Engineer: The target is a DNA-directed DNA polymerase from Gammaproteobacteria.

Target sequence: MVGFFIALAQQFQRELYRKVFFNEPYEEYISDLVSNLRKGELNDQLVYRKRLRRKLEDHQRNVQPHVQAARKLDRPRRWVSYVITLNGPEPIEKLNSPIDYQHYIDRQIEPVADGILHFLNDSFEQIAADQLALF

Starting minibinder: SDAERAHLERIFDAAMDLIEMLTLGEEKGYTEGDIRAKADELERLAPGLPDAQRAFFIYFFNNGVSPEDQAKHARHFARILDILERAQ

Backbone model:
């Protein structure tokens, strides 16, 4: 979990939990956040950060995303900051490809939302079905 | 009322701070003392917590903190749940 949550997911979790705790409208908040994400308005909050535990040459093919991103750098550091793009993981120092926003929805937003929505007998899937902007 | 909302806001913030400390503590530099102090704060604030809000946090500590993080902070985790279960 630690280092797996991007800044967007942390902020989203806290604000979503606040809206549920105070019985405030959460569906519009979720749909607006996804819309802003797809528009590229939240790109600075999409950075994964993970430590390299071993040298790059010791890693096998089909390795973790942070290792894939680190291999694109001339002099990788012990901590790798990267984003998931349509061409795979890329380090922020050499980010060149379009961001894979669906990855962030599937792996960050939906799990955070469903962590609380099931308590309310709701789901991210149901909200997505009701909101055309999420399709 | 405004006073009740402000009190609930403090409870919410303390609980969410604890969730953050239990899940991101090493990366953000939280200490065992920080966790204890925040749990002390939650314990002072929680009496009188309405049943719906109490159930909300009991659910999220149990289902929203990973099994790995629950085990890593087992004593703090158990204390926090006890605080919430006794709050009424």
């Amino acid at each position: 979990m630690v280092g797996f949550f991007i800044a967007l997911a942390q902020q989203f979790q806290r604000e979503l939990y606040r809206k549920v705790f105070f019985n405030e409208p959460y569906e519009e908040y979720i749909s607006d956040l996804v819309s802003n994400l797809r528009k590229g308005e939240l790109n600075d909050q999409l950075v994964y950060r993970k430590r390299l535990r071993r040298k790059l040459e010791d890693h096998q093919r089909n390795v973790q995303p942070h290792v894939q991103a680190a291999r694109k750098l001339d002099r990788p550091r012990r901590w790798v900051s990267y984003v998931i793009t349509l061409n795979g993981p890329e380090p922020i120092e050499k980010l060149n490809s379009p961001i894979d926003y669906q990855h962030y929805i599937d792996r960050q937003i939906e799990p955070v939302a469903d962590g609380i929505l099931h308590f309310l007998n709701d789901s991210f899937e149901q909200i997505a079905a009701d909101q055309l902007a999420l399709f | 009322s405004d006073a009740e909302r402000a009190h609930l806001e403090r409870i919410f913030d303390a609980a969410m701070d604890l969730i953050e400390m239990l899940t991101l503590g090493e990366e953000k530099g939280y200490t065992e003392g920080d966790i204890r102090a925040k749990a002390d704060e939650l314990e002072r604030l929680a009496p009188g917590l309405p049943d719906a809000q109490r159930a909300f946090f009991i659910y999220f500590f149990n289902n929203g903190v990973s099994p790995e993080d629950q085990a890593k902070h087992a004593r703090h985790f158990a204390r926090i749940l006890d605080i919430l279960e006794r709050a009424q």

Analyst: All structures and effects described here are computed predictions and may not reflect real binding.

Engineer: Binder M16 rests against target R14 and Y17. Is M16->K predicted to impair binding?

Analyst: Yes, predicted binding is severely impaired. No reliable placement emerges, probably because lysine brings positive charge into a packed spot beside target R14.

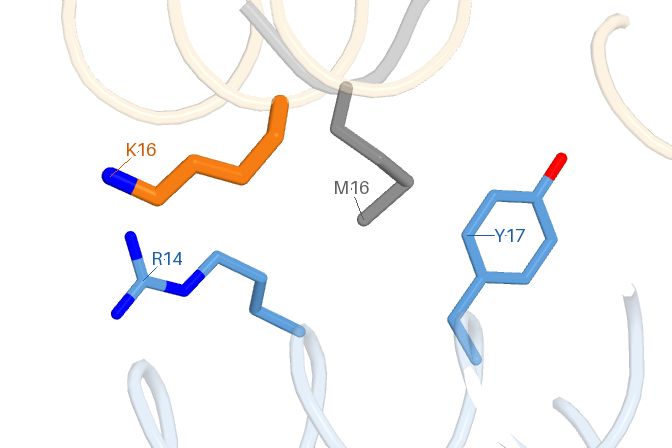
M16->K beside target R14 and Y17, with the old side chain gray, the new orange and target residues blue. These views use one predicted model apiece and draw its polar contacts as dashes; the description keeps to bonds found in a majority of the models.

Engineer: Binder E27 grazes target G3 and W79, F57 contacts target F21, and F60 contacts target Y17 and I116. Is E27->G, F57->Q, F60->I modelled as tighter or looser?

Analyst: Much looser, as modelled. The binder shifts, G27 and Q57 make no stable contact, and I60 keeps only target Y17. Lost hydrophobic packing is a plausible cause.

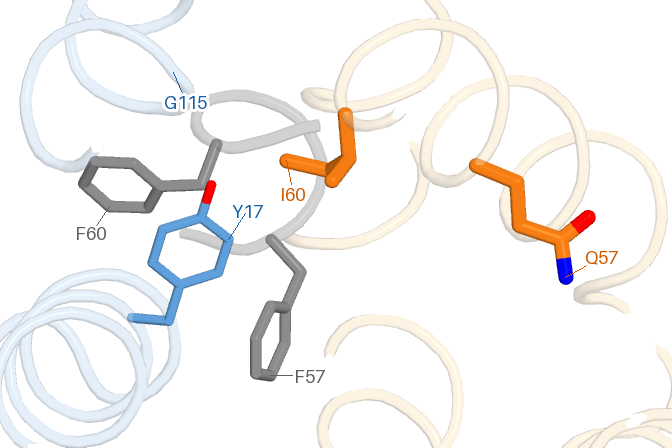
F60->I and F57->Q with target Y17 and G115, the old binder overlaid on the new pose.

Engineer: Binder Q53 leans on target F21. What's the verdict on Q53->N?

Analyst: Neutral, with predicted binding about unchanged. The shorter amide still reaches target F21.

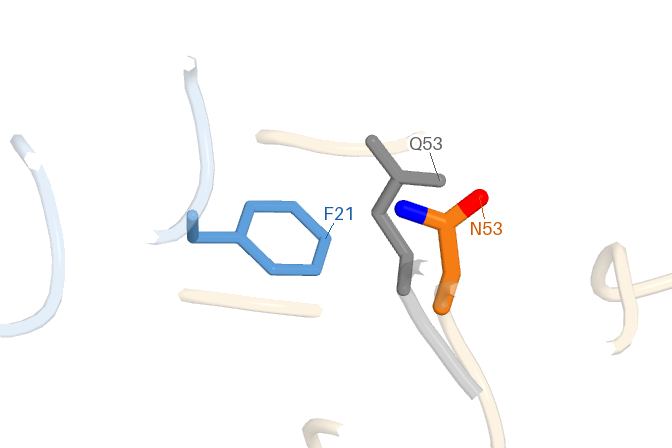
Q53->N beside target F21.

Engineer: Binder E9 forms a salt bridge with target R18 and touches target F22. How does E9->F alter the interaction?

Analyst: The predicted interaction is diminished. Phenylalanine keeps the F22 contact, but target R18 loses its bridges to binder positions 9 and 13, which likely explains the cost.

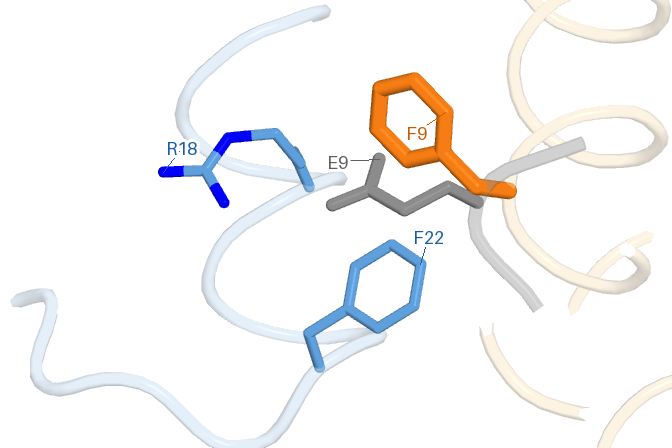
E9->F beside target R18 and F22.

Engineer: Binder R5 bridges to target E24 and touches F22, while binder F12 lies against target Y17, R18 and F21. Should R5->F, F12->W and F60->Y together impair binding?

Analyst: Yes, predicted binding falls sharply. W12 adds target F22, but the binder shifts, the E24 bridge disappears, and Y60 misses target I116. Extra bulk and lost charge pairing may both contribute.

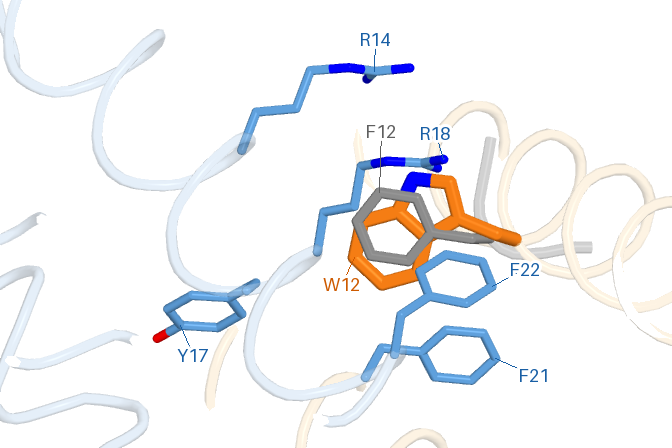
F12->W among target R14, Y17, R18, F21 and F22.

Engineer: Binder D17 pairs with target R14, as E9 does with target R18. Is E9->D, D17->E, F57->H expected to be tighter or looser?

Analyst: Far looser in the prediction, with no dependable pose. Both acids keep their charge, so altered reach or the more polar histidine may be responsible.

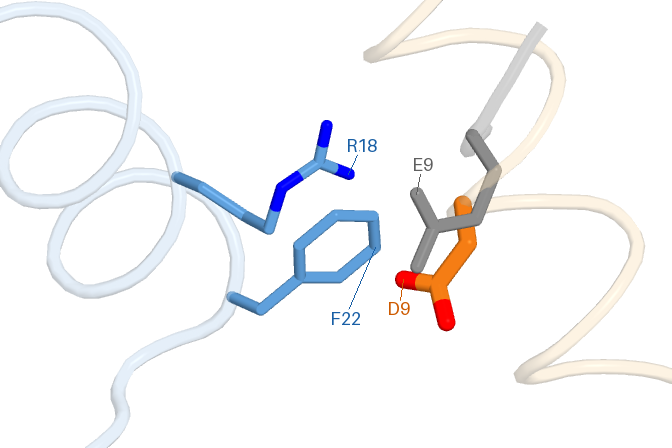
E9->D with target R18 and F22, the variant overlaid on the earlier pose.

Engineer: Binder D13 bridges to target R14 and R18. What's the verdict on D13->Q with D17->Q and E27->I?

Analyst: Unfavorable, with much weaker predicted binding. I27 gains contact with target W79, but the neutral glutamines cannot form salt bridges, probably the greater effect.

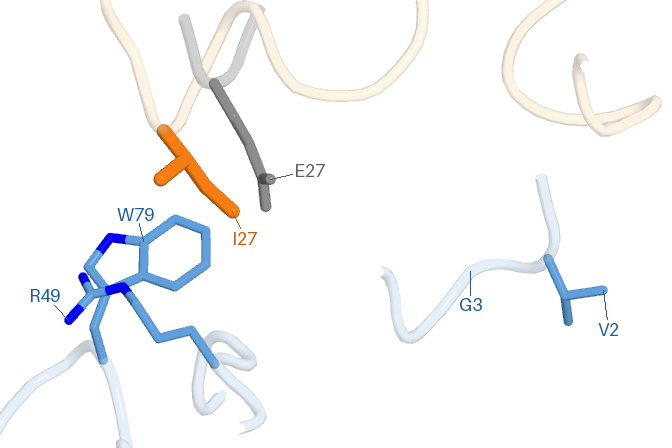
E27->I with target V2, G3, R49 and W79.

Engineer: Binder A52 and E68 have no lasting target contact. How do A52->D and E68->R, together with D13->E, alter the interaction?

Analyst: The predicted interaction is enhanced, making this the best design so far. E13 keeps both arginine bridges, and R68 hydrogen-bonds to the backbone of target G3. Binder F12 and M16 add target F22 and Q13, respectively. No single mutation can take the credit.

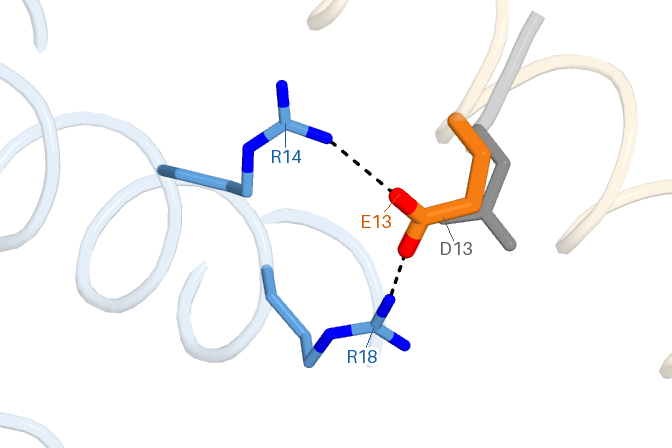
D13->E beside target R14 and R18.

Engineer: Binder E13 now pairs with target R14 and R18. Is reverting it, E13->D, expected to impair binding?

Analyst: No, predicted binding is left intact. Aspartate makes both bridges, suggesting that the previous gain came from one or both of the other mutations. E13 stays.

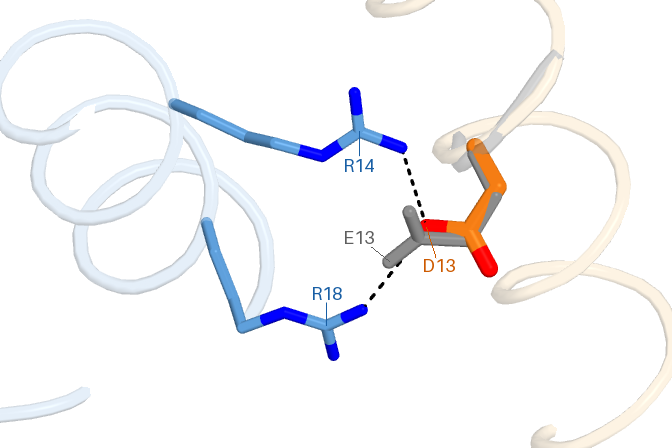
E13->D beside target R14 and R18.

Engineer: Binder T23 just brushes target F5. Relative to the best design so far, is T23->W modelled as tighter or looser?

Analyst: Neither, as computed affinity is similar. Tryptophan settles against target F5 and Q13, but binder E20 loses its hydrogen bond to target Q10, perhaps offsetting that.

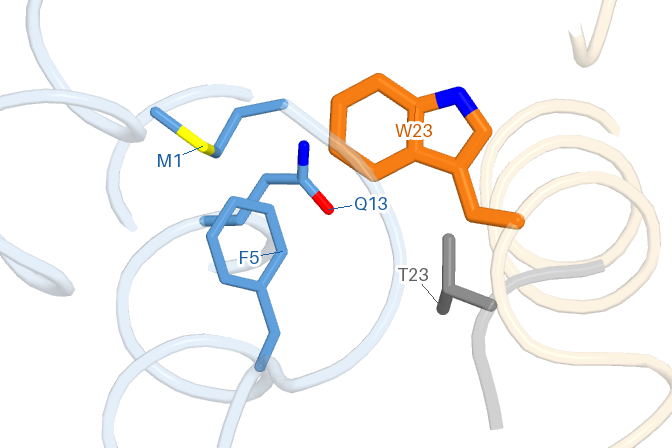
T23->W with target M1, F5 and Q13.

Engineer: Binder F60 currently contacts target Y17, F21 and I116. What's the verdict on F60->I alone?

Analyst: Neutral for predicted binding. Isoleucine touches only target Y17, so the ring seems dispensable. This hints that the earlier loss involving F60->I owed more to the accompanying mutations.

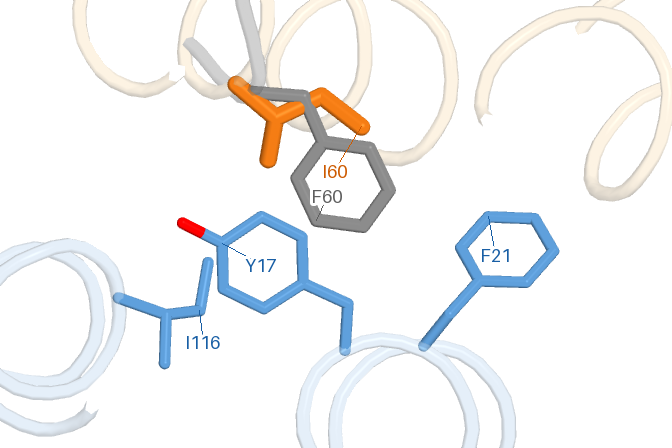
F60->I with target Y17, F21 and I116.

Engineer: How does trimming that same ring further, F60->A, alter the interaction?

Analyst: The modelled interaction is enhanced, and A60 is carried forward. It still touches target Y17, while binder F56 gains target Y17 and binder N63 gains target G115. A small residue may let its helix sit more snugly.

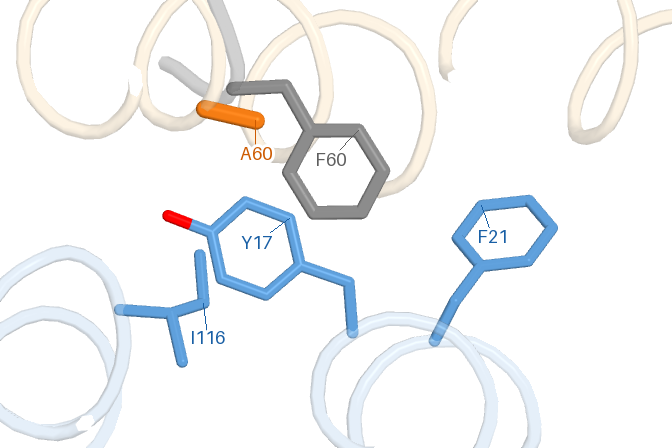
F60->A with target Y17, F21 and I116.

Engineer: Binder E13 still bridges both target arginines. Should E13->D impair binding in this background?

Analyst: No, computed binding holds. Aspartate loses target R18 but keeps the R14 bridge and adds a backbone hydrogen bond there, possibly compensating. E13 is retained.

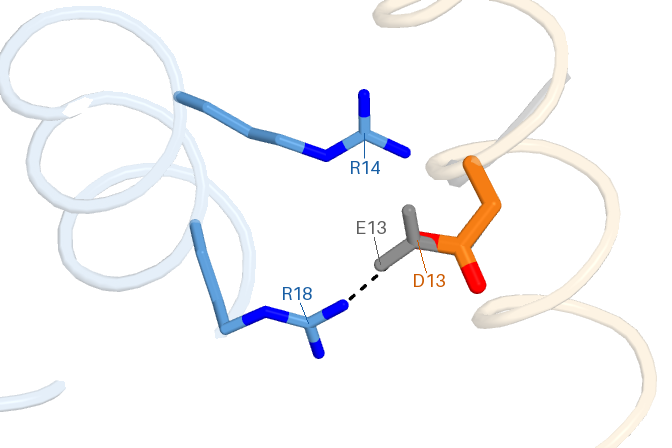
E13->D with target R14 and R18.

Engineer: Binder A60 touches only target Y17. Is A60->L predicted to be tighter or looser?

Analyst: Much looser, by prediction. Leucine also touches Y17, but binder F56 and N63 lose their newly gained contacts. That fits the idea that bulk here hinders the neighbors' packing.

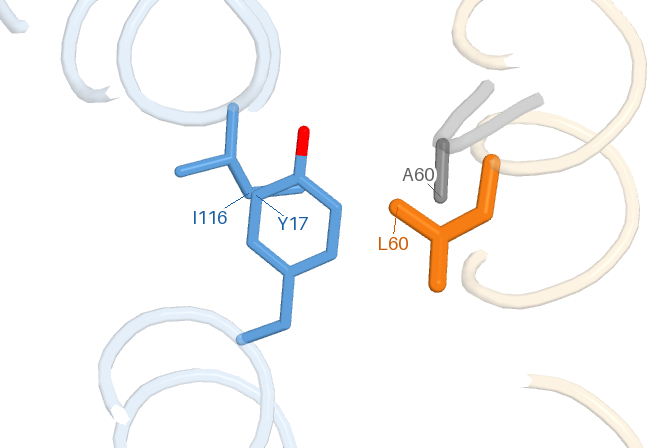
A60->L with target Y17 and I116.

Engineer: Binder F57 sits against target F21. What's the verdict on F57->L?

Analyst: Favorable: predicted binding improves, giving a new best design so far. Leucine keeps target F21, binder L49 joins it, and binder Q53 hydrogen-bonds to F21's backbone. A smaller side chain that stays hydrophobic may let these neighbors close in.

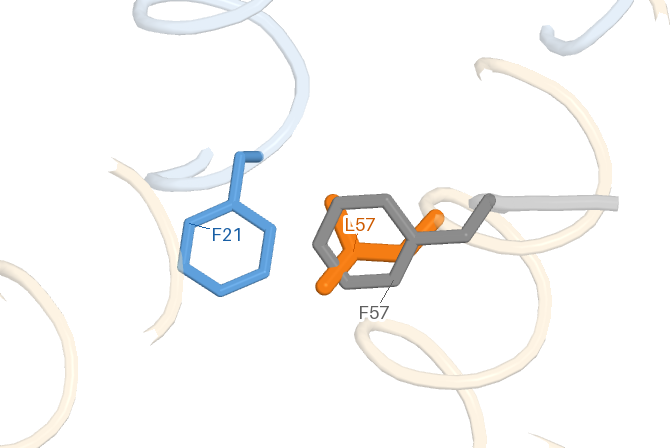
F57->L beside target F21.

Engineer: Binder E32, on helix 2, has no persistent target contact. How does E32->A alter the interaction?

Analyst: It leaves the predicted interaction essentially unaltered, presumably because alanine doesn't engage the target either.

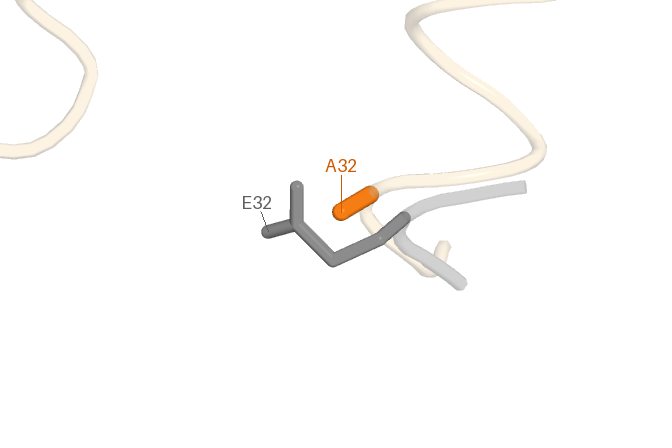
E32->A, with no target residue near enough to draw.

Engineer: Binder L24 contacts target Q10, K28 skims it, and A60 meets target Y17. Are L24->D, K28->R and A60->G together expected to impair binding?

Analyst: No, modelled binding is about the same. D24 and R28 hydrogen-bond to target Q10, and G60 keeps the backbone hydrogen bond to target Y17. New polar contacts may balance lost packing.

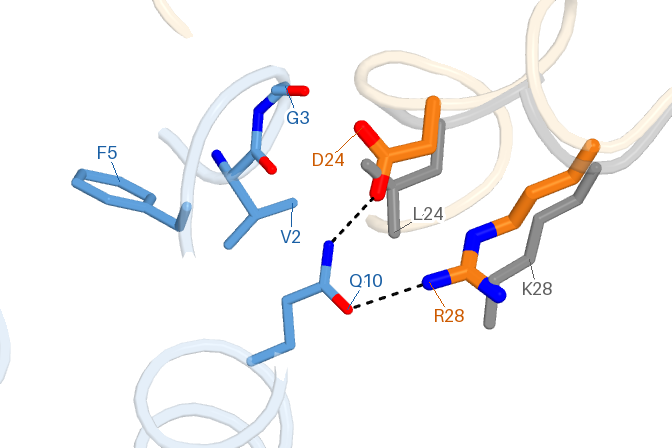
L24->D and K28->R with target V2, G3, F5 and Q10.

Engineer: Binder Q53 holds target F21, A55 grazes target F119, and F56 nestles among target Y17, V20, F21, I116 and F119. Is Q53->H, A55->E, F56->Y modelled as tighter or looser?

Analyst: Far looser, as modelled. The binder moves, and none of the new residues keeps a stable contact. Helix 3 appears to lose its seat on the hydrophobic patch.

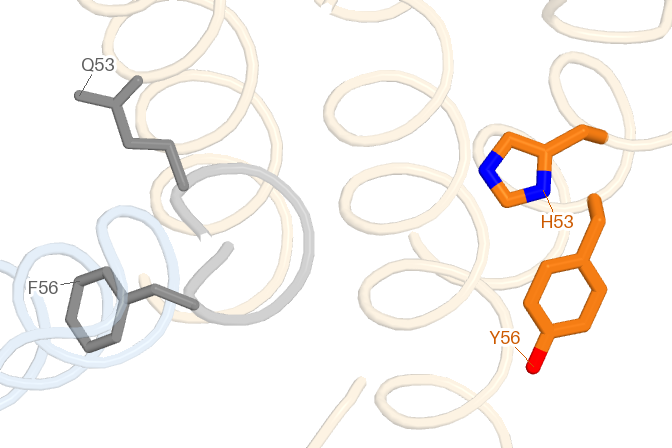
F56->Y and Q53->H, the old binder overlaid on the new pose, with no target residue near enough to draw.

Engineer: Binder G64 makes a backbone hydrogen bond to target Y17. What's the verdict on G64->S with E13->D and F56->Y?

Analyst: Neutral, with similar predicted binding, so these aren't kept. S64 hydrogen-bonds to target Q13 and Y17, and D13 retains target R14. Y56 preserves most of the packing and hydrogen-bonds to the backbone of target I116, so tyrosine alone probably doesn't explain the preceding loss.

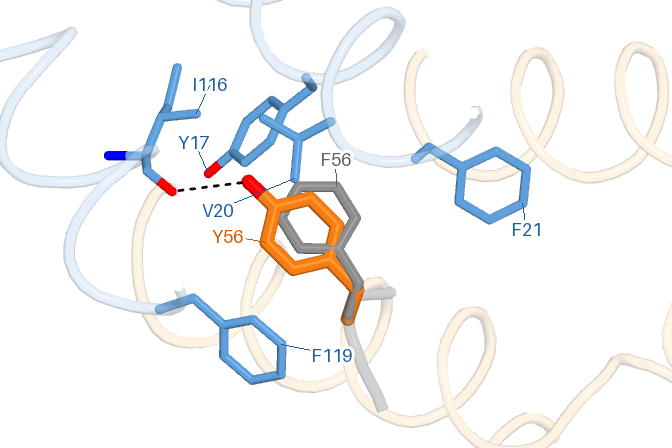
F56->Y among target Y17, V20, F21, I116 and F119.

Engineer: Which design is best overall?

Analyst: The one carrying D13->E, A52->D, F57->L, F60->A and E68->R, predicted to bind far better than the start: SDAERAHLERIFEAAMDLIEMLTLGEEKGYTEGDIRAKADELERLAPGLPDDQRAFLIYAFNNGVSPRDQAKHARHFARILDILERAQ

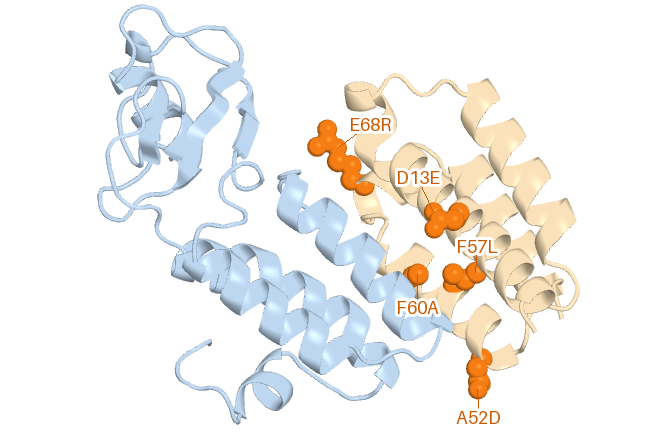
The final complex, with the target pale blue, the binder pale orange and side chains differing from the start as orange spheres.

Engineer: What does this target want from a binder?

Analyst: The predictions favor hydrophobic cover for target Y17, F21, F22 and F119, supplied by binder L8, F12 and M16 on helix 1 and F56, L57 and Y59 on helix 3. Fit seems to matter more than size: leucine beats phenylalanine at 57, and alanine beats the larger residues at 60.

They also favor acids facing target R14 and R18, with glutamate at binder position 9, either acid at 13 and aspartate at 17. D52 and R68 are worth keeping together, since their effects aren't separated, while extra contacts around target F5 and Q10 bring no clear predicted gain.

The predictions argue against lysine at binder position 16, leucine at 60, removing the acids' charges, and combinations that put a polar residue at 57.